Interviewer: How does a small protein grip a patch of leucines, methionines and tyrosines edged with charged side chains? Our target is a bacterial thioesterase, and the binder has 81 residues.

The target sequence: MLAKLPMAYLAGLRIATLTSELASVTIPYKYINKNPFNSIYFACLSMAAELSTGALCMMYVYRAHPAISMLVVHMEADFTKKAVGTITFTCQDGQLIQQAVETTKAAGQGVTVTATSIGTDERGEQVAIFRYTWSLKAKTGS

The starting binder: GEEYSVEDLVLAVLEQAAEEDENGASISSFFAALKFAFALASLSPDPKEAERLVARVERVLEEGRREGLTAAEMLERFRNS

In silico complex, binder last:
């Protein structure tokens, strides 16, 4: 799935919360993941955001019958504030993802769902917004 | 909503991969899932639970390679460890 997970460990990513509605991932401000301008590298932020959306997808896809594949097909980001300190990426799209899973199961066709992950600093202020579009496809026969 | 642990996520990844193996995916896909699960386990917020979970995944990977286990057998080993 993600060839970049060893880098996630080195960057200090942690899965802080995972429920049926919400996933959050933290990334600390530390030497290995900061740029020369004393903020967290974009790639490190994107890893945390992606994981928050992907973990939530996996909790709805696992044990699905028929089996459902998941793949990122698009992402976009807006950066609104310098990312300093520990940043928390939160995706609250559990219900939206659940609906997409039920749709692909019922239709036997692939669907896309765009999940939003909002990065907030330790003061609760937004520093970035990521939108990951996941393709979900039930793997029934042709 | 219902609260899940990183262990629940690790189990979800392994269950998904085991089902794909039974549907014709190669065993190498399950080993890739084990390596992914290893990395997920390391992201647990509690360092002691991360170490325990990492050790469980690593043991199943090693036993699976050494003993030639199927994906279903490795998943069962994980569940019972």

Designer: Every structure and binding effect here is computed, not measured.

Interviewer: The first step puts valine in place of the binder's Phe36, asparagine in place of Leu43 and tryptophan in place of Pro45. Tell me if that compromises binding.

Designer: On helix 2, Phe36 meets target Leu2 and Leu5, while Leu43 nestles among target Ala8, Tyr9, Leu13 and Ile15. Pro45 grazes the surface. Predicted binding is badly compromised, probably through lost hydrophobic contact, though no single mutation can be blamed.

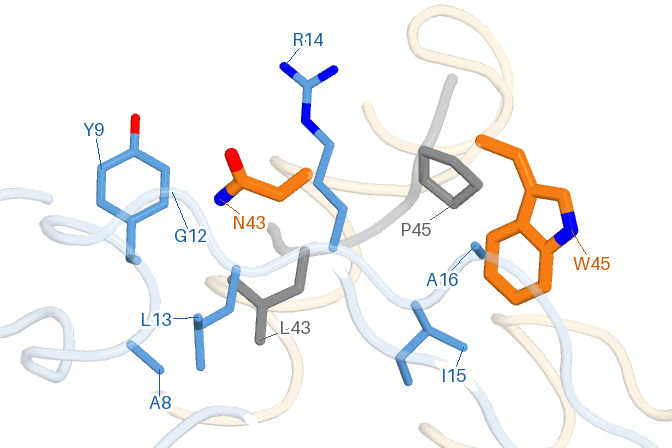
Asparagine replacing Leu43 and tryptophan replacing Pro45 near target Tyr9 and Ile15, with old side chains gray, new ones orange and target residues blue. Only one of the repeated predictions is pictured each time, with dashes for its possible hydrogen bonds; a bond that most other predictions lack is treated as absent in the text.

Interviewer: Does asparagine in place of Glu3, with phenylalanine for Leu9 and glutamine for Ser44, reduce affinity?

Designer: Leu9, on helix 1, lies against target Leu18, Ala55, Met58 and Met59. In the loops, Glu3 touches target Thr19 and Ser44 skims target Arg14. Predicted affinity falls sharply. Phenylalanine may be too bulky, but its effect isn't isolated.

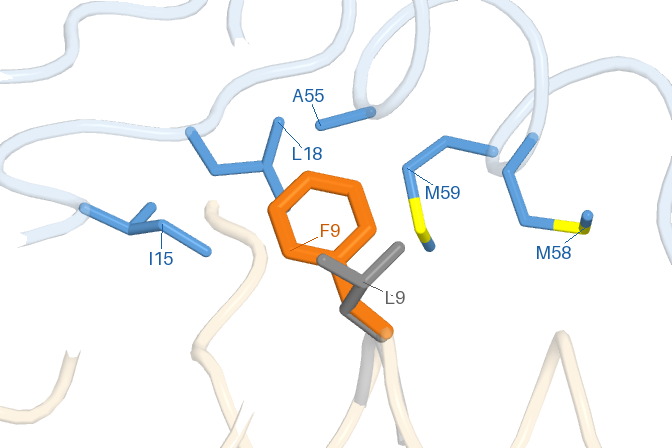
Phenylalanine replacing Leu9, overlaid on the earlier pose, near target Leu18, Met58 and Met59.

Interviewer: Does methionine in place of Gln16 make the binder stickier?

Designer: Gln16, on helix 1, hydrogen-bonds to the backbone of target Ile68. The variant is modelled as about equally sticky, so the start remains the current lead. Methionine rests against target Val61, Tyr62 and Met70, perhaps offsetting the lost bond.

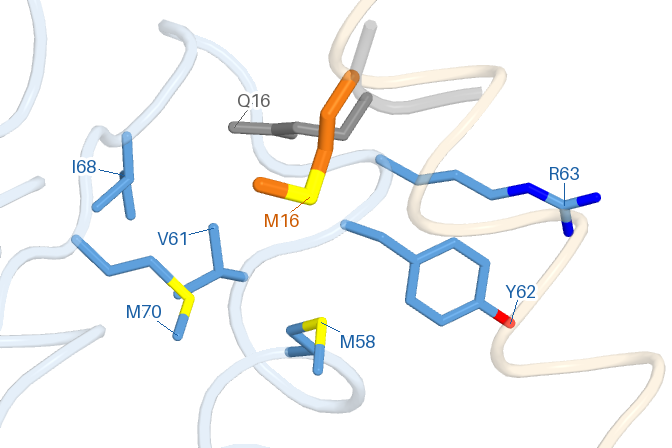
Methionine replacing Gln16 near target Val61, Tyr62 and Met70.

Interviewer: Tell me if leucine in place of Pro45 compromises binding.

Designer: This loop proline only brushes target Arg14 and Ile15. Predicted binding is compromised, with no reliable placement on the target. Those contacts hardly explain it; proline's rigidity may steady the loop.

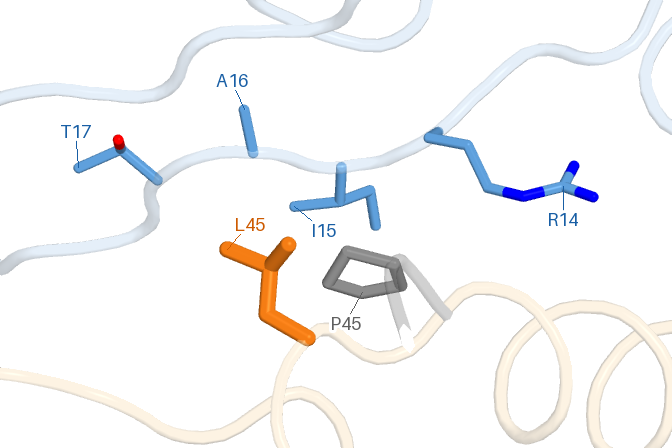
Leucine replacing Pro45 near target Arg14 and Ile15.

Interviewer: Does glutamate in place of Gln16 reduce affinity?

Designer: That is the glutamine bonded to target Ile68. Yes, predicted affinity drops steeply, and no dependable complex emerges. Since methionine is tolerated, the likely trouble is a negative charge beside backbone carbonyls and nonpolar side chains.

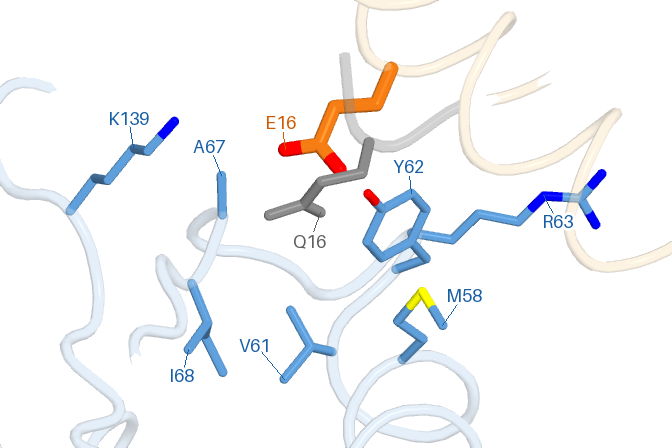
Glutamate replacing Gln16 near target Val61, Tyr62 and Ile68.

Interviewer: Is the binder stickier with methionine in place of Glu2, isoleucine for Val6 and alanine for Leu40?

Designer: Glu2 makes backbone hydrogen bonds with target Ser20, Val6 leans on target Ile15, and Leu40 grazes target Leu5, Ile15 and Leu51. No, it is predicted to be far less sticky. Reshaping the hydrophobic face could be responsible, but the three effects can't be separated.

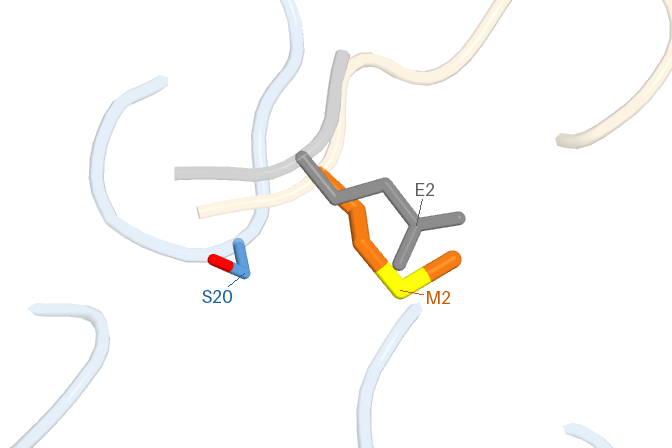
Methionine replacing Glu2 near target Ser20.

Interviewer: Tell me if isoleucine in place of Gln16 compromises binding.

Designer: This again removes the amide bonded to target Ile68. No, predicted binding is intact, though no better. Isoleucine touches target Met58, and binder Glu15 gains contact with target Tyr62. Uncharged replacements seem acceptable here.

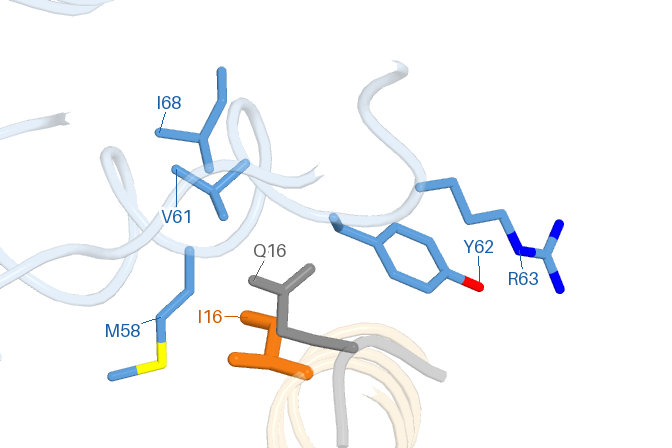
Isoleucine replacing Gln16 near target Met58 and Tyr62.

Interviewer: Does asparagine in place of Tyr4 reduce affinity?

Designer: Tyr4, in the opening loop, covers target Leu18, Thr19, Ser20 and Met59, and pairs backbones with that leucine. Computed affinity decreases greatly. Asparagine could in principle keep the backbone bond, so the ring's broad surface is probably what matters.

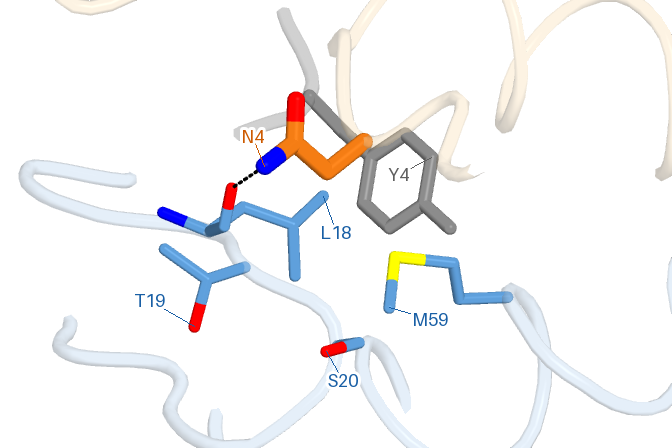
Asparagine replacing Tyr4 near target Leu18, Thr19, Ser20 and Met59.

Interviewer: Does glutamate in place of Leu43 make it stickier?

Designer: Leu43 occupies the patch around target Ala8 and Tyr9, and shares a backbone hydrogen bond with target Ile15. No, the prediction is much less sticky, and the start still leads. Stripping water from a carboxylate to bury it there is probably too costly.

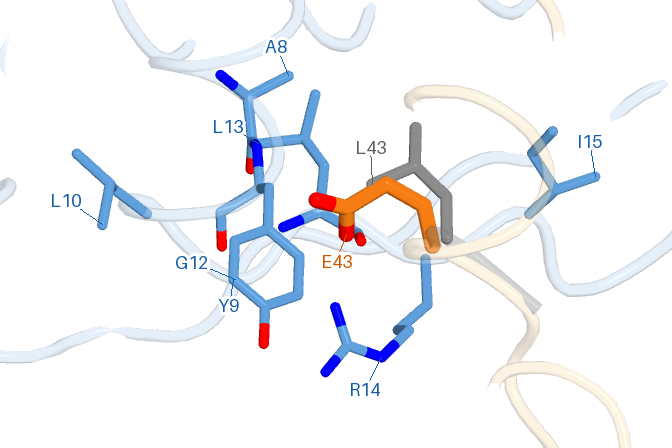
Glutamate replacing Leu43, overlaid on the earlier pose, near target Ala8, Tyr9 and Ile15.

Interviewer: Tell me if glycine in place of Ala39 compromises binding.

Designer: Ala39, on helix 2, presses on target Leu5. The mutation strengthens predicted binding, and this becomes the current lead. Glycine scarcely reaches that leucine, so contacts don't explain the gain. Removing a methyl group may let the helix settle better.

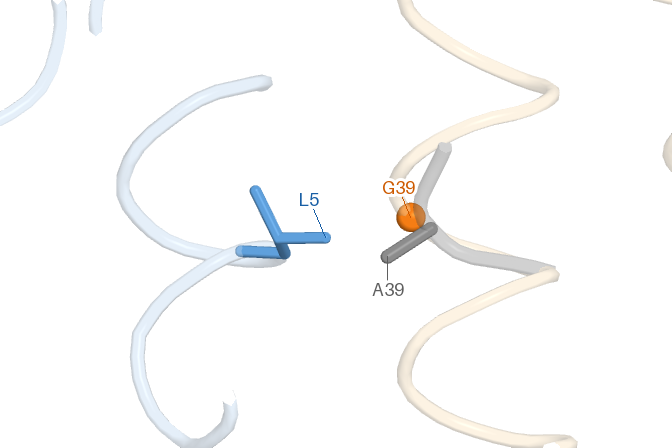
Glycine replacing Ala39 near target Leu5.

Interviewer: Does arginine in place of Leu43 reduce the current lead's affinity?

Designer: This is the leucine against target Ala8, Tyr9 and Ile15. Yes, predicted affinity plunges, with no convincing bound arrangement. Both charges fare badly, suggesting that the patch needs a nonpolar partner.

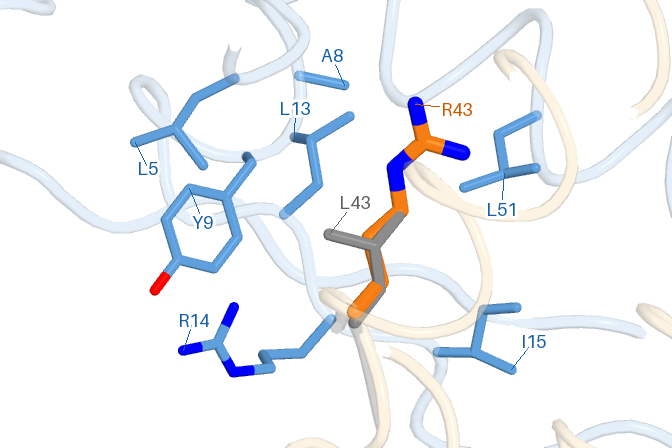
Arginine replacing Leu43 near target Ala8, Tyr9 and Ile15.

Interviewer: Does leucine in place of Phe36 make it stickier?

Designer: In the current lead, Phe36 rests on target Leu5. Yes, it is modelled as far stickier, and the mutation is kept. Leucine bridges target Leu2 and Tyr62. Binder Tyr4 gains packing and a hydrogen bond with target Arg63, and binder Val13 shifts from target Met58 to Tyr62, while some other helix 1 contacts go. The smaller side chain seems to let the binder reseat.

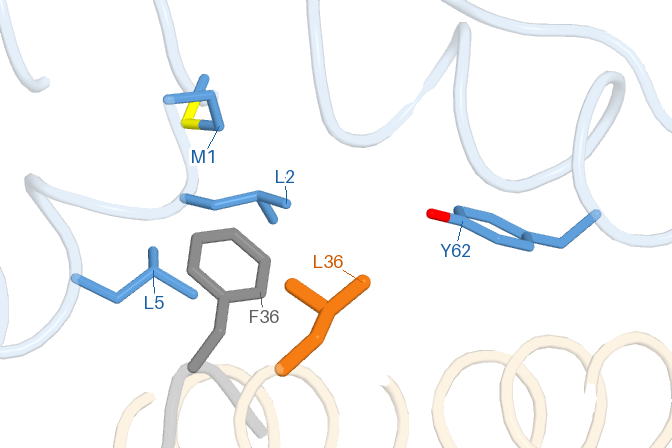
Leucine replacing Phe36 near target Leu2, Leu5 and Tyr62.

Interviewer: Tell me if isoleucine in place of Leu36 compromises binding.

Designer: Leu36 spans target Leu2 and Tyr62. Yes, predicted binding suffers, so leucine stays. Isoleucine meets target Leu5 instead, as phenylalanine does, and the other contacts revert. Since these are isomers, shape probably matters beyond size: isoleucine branches nearer the backbone, like the valine in the first step.

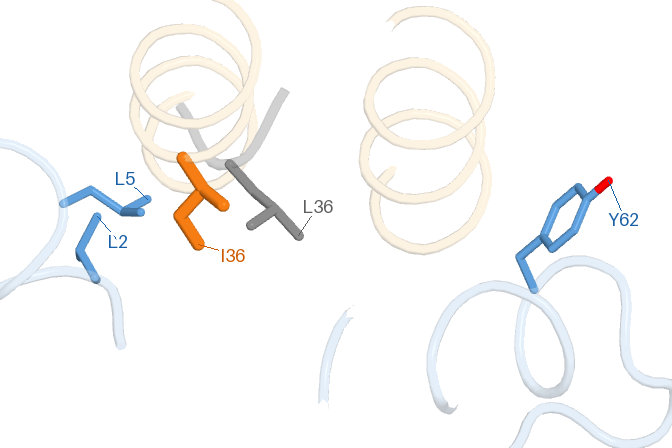
Isoleucine replacing Leu36 near target Leu2, Leu5 and Tyr62.

Interviewer: Does tryptophan in place of Ala12, with alanine for Asp21 and phenylalanine for Leu36, reduce affinity?

Designer: Ala12, on helix 1, and Leu36 both touch target Tyr62, while Asp21 has no lasting target contact. No, predicted affinity seems steady, and the current lead stands. Tryptophan covers target Met59, Tyr62 and Arg63; phenylalanine meets target Leu2, Leu5, Met58 and Tyr62. Binder Tyr4 loses target Arg63, and binder Glu2 its backbone pairing with target Ser20. Gains and losses may cancel.

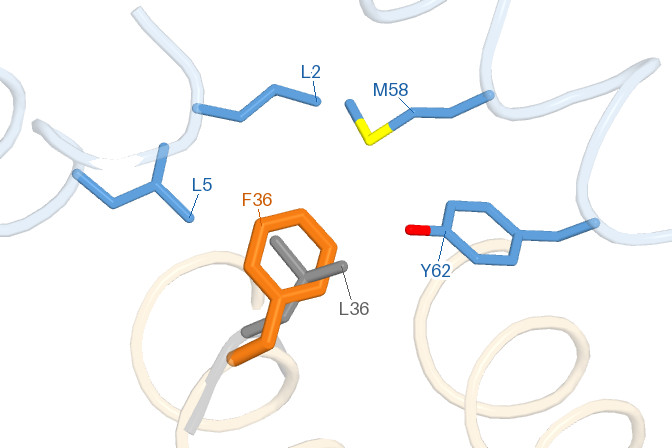
Phenylalanine replacing Leu36 near target Leu2, Leu5, Met58 and Tyr62.

Interviewer: Is it stickier with alanine in place of Glu3, glutamine for Leu40 and arginine for Leu43?

Designer: Glu3 now skims target Leu18 and Thr19, Leu40 sits on target Leu5 and Met58, and Leu43 holds its usual patch. No, it is expected to be far less sticky. Arginine, damaging on its own, could account for that, leaving the others' effects unknown.

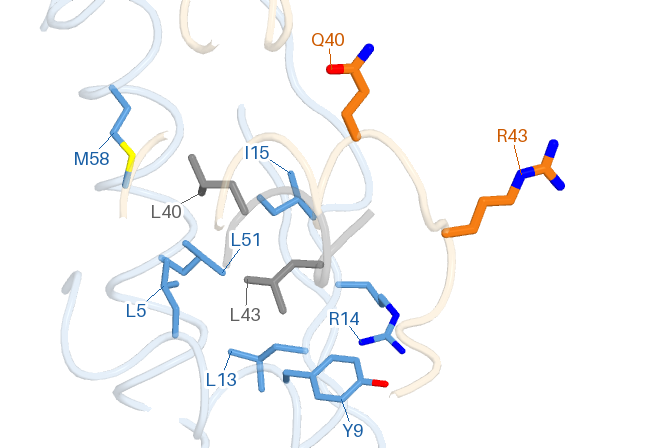
Arginine replacing Leu43 and glutamine replacing Leu40, overlaid on the earlier pose, near target Leu5, Tyr9, Ile15 and Met58.

Interviewer: Tell me if tyrosine in place of Glu3, with tryptophan for Ala12 and proline for Ser26, compromises binding.

Designer: Glu3 grazes target Leu18 and Thr19, Ala12 touches target Tyr62, and Ser26, in a loop, has no consistent target partner. Predicted binding strengthens, and all three are kept. Tyrosine lies on target Thr17 and Thr19, tryptophan spreads over target Met59, Tyr62 and Arg63, and proline gains no steady contact. Binder Glu2 and Tyr4 suffer the same losses as in the other Trp12 variant. The added aromatic surface plausibly outweighs that, though no mutation earns individual credit.

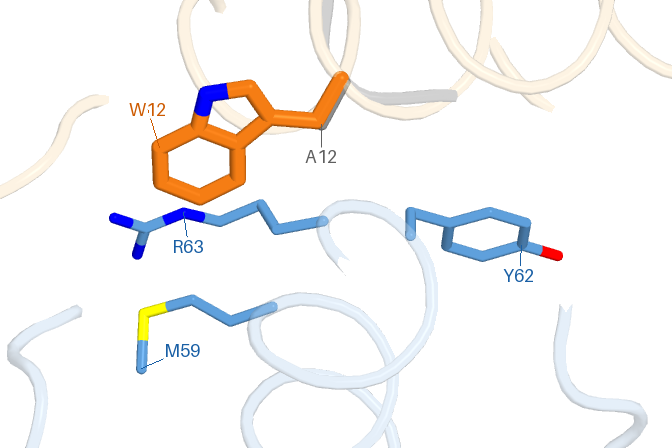
Tryptophan replacing Ala12 near target Met59, Tyr62 and Arg63.

Interviewer: Which design is best overall?

Designer: That one, carrying Tyr3, Trp12, Pro26, Leu36 and Gly39. It is predicted to bind far better than the start, with a confidently modelled interface.

Its sequence: GEYYSVEDLVLWVLEQAAEEDENGAPISSFFAALKLAFGLASLSPDPKEAERLVARVERVLEEGRREGLTAAEMLERFRNS

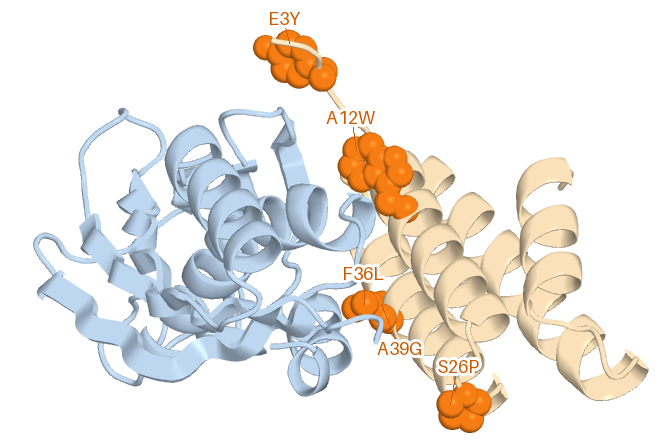
The final complex, with the target pale blue, the binder pale orange and side chains that differ from the start as orange spheres.

Interviewer: What does this target want from a binder?

Designer: The predictions favor a closely fitted hydrophobic face: an aromatic ring at binder position 4 over target Leu18 and Met59, leucine at 43 against target Tyr9 and Ile15, and leucine at 36 reaching target Leu2 and Tyr62. They prefer glycine at 39 and proline at 45, and accept glutamine, methionine or isoleucine at 16. Aromatics at 3 and 12 and leucines at 9 and 40 also look useful, though that evidence comes only from combined mutations. They disfavor either charge at 43, glutamate at 16, a small polar residue at 4 and branching near the backbone at 36.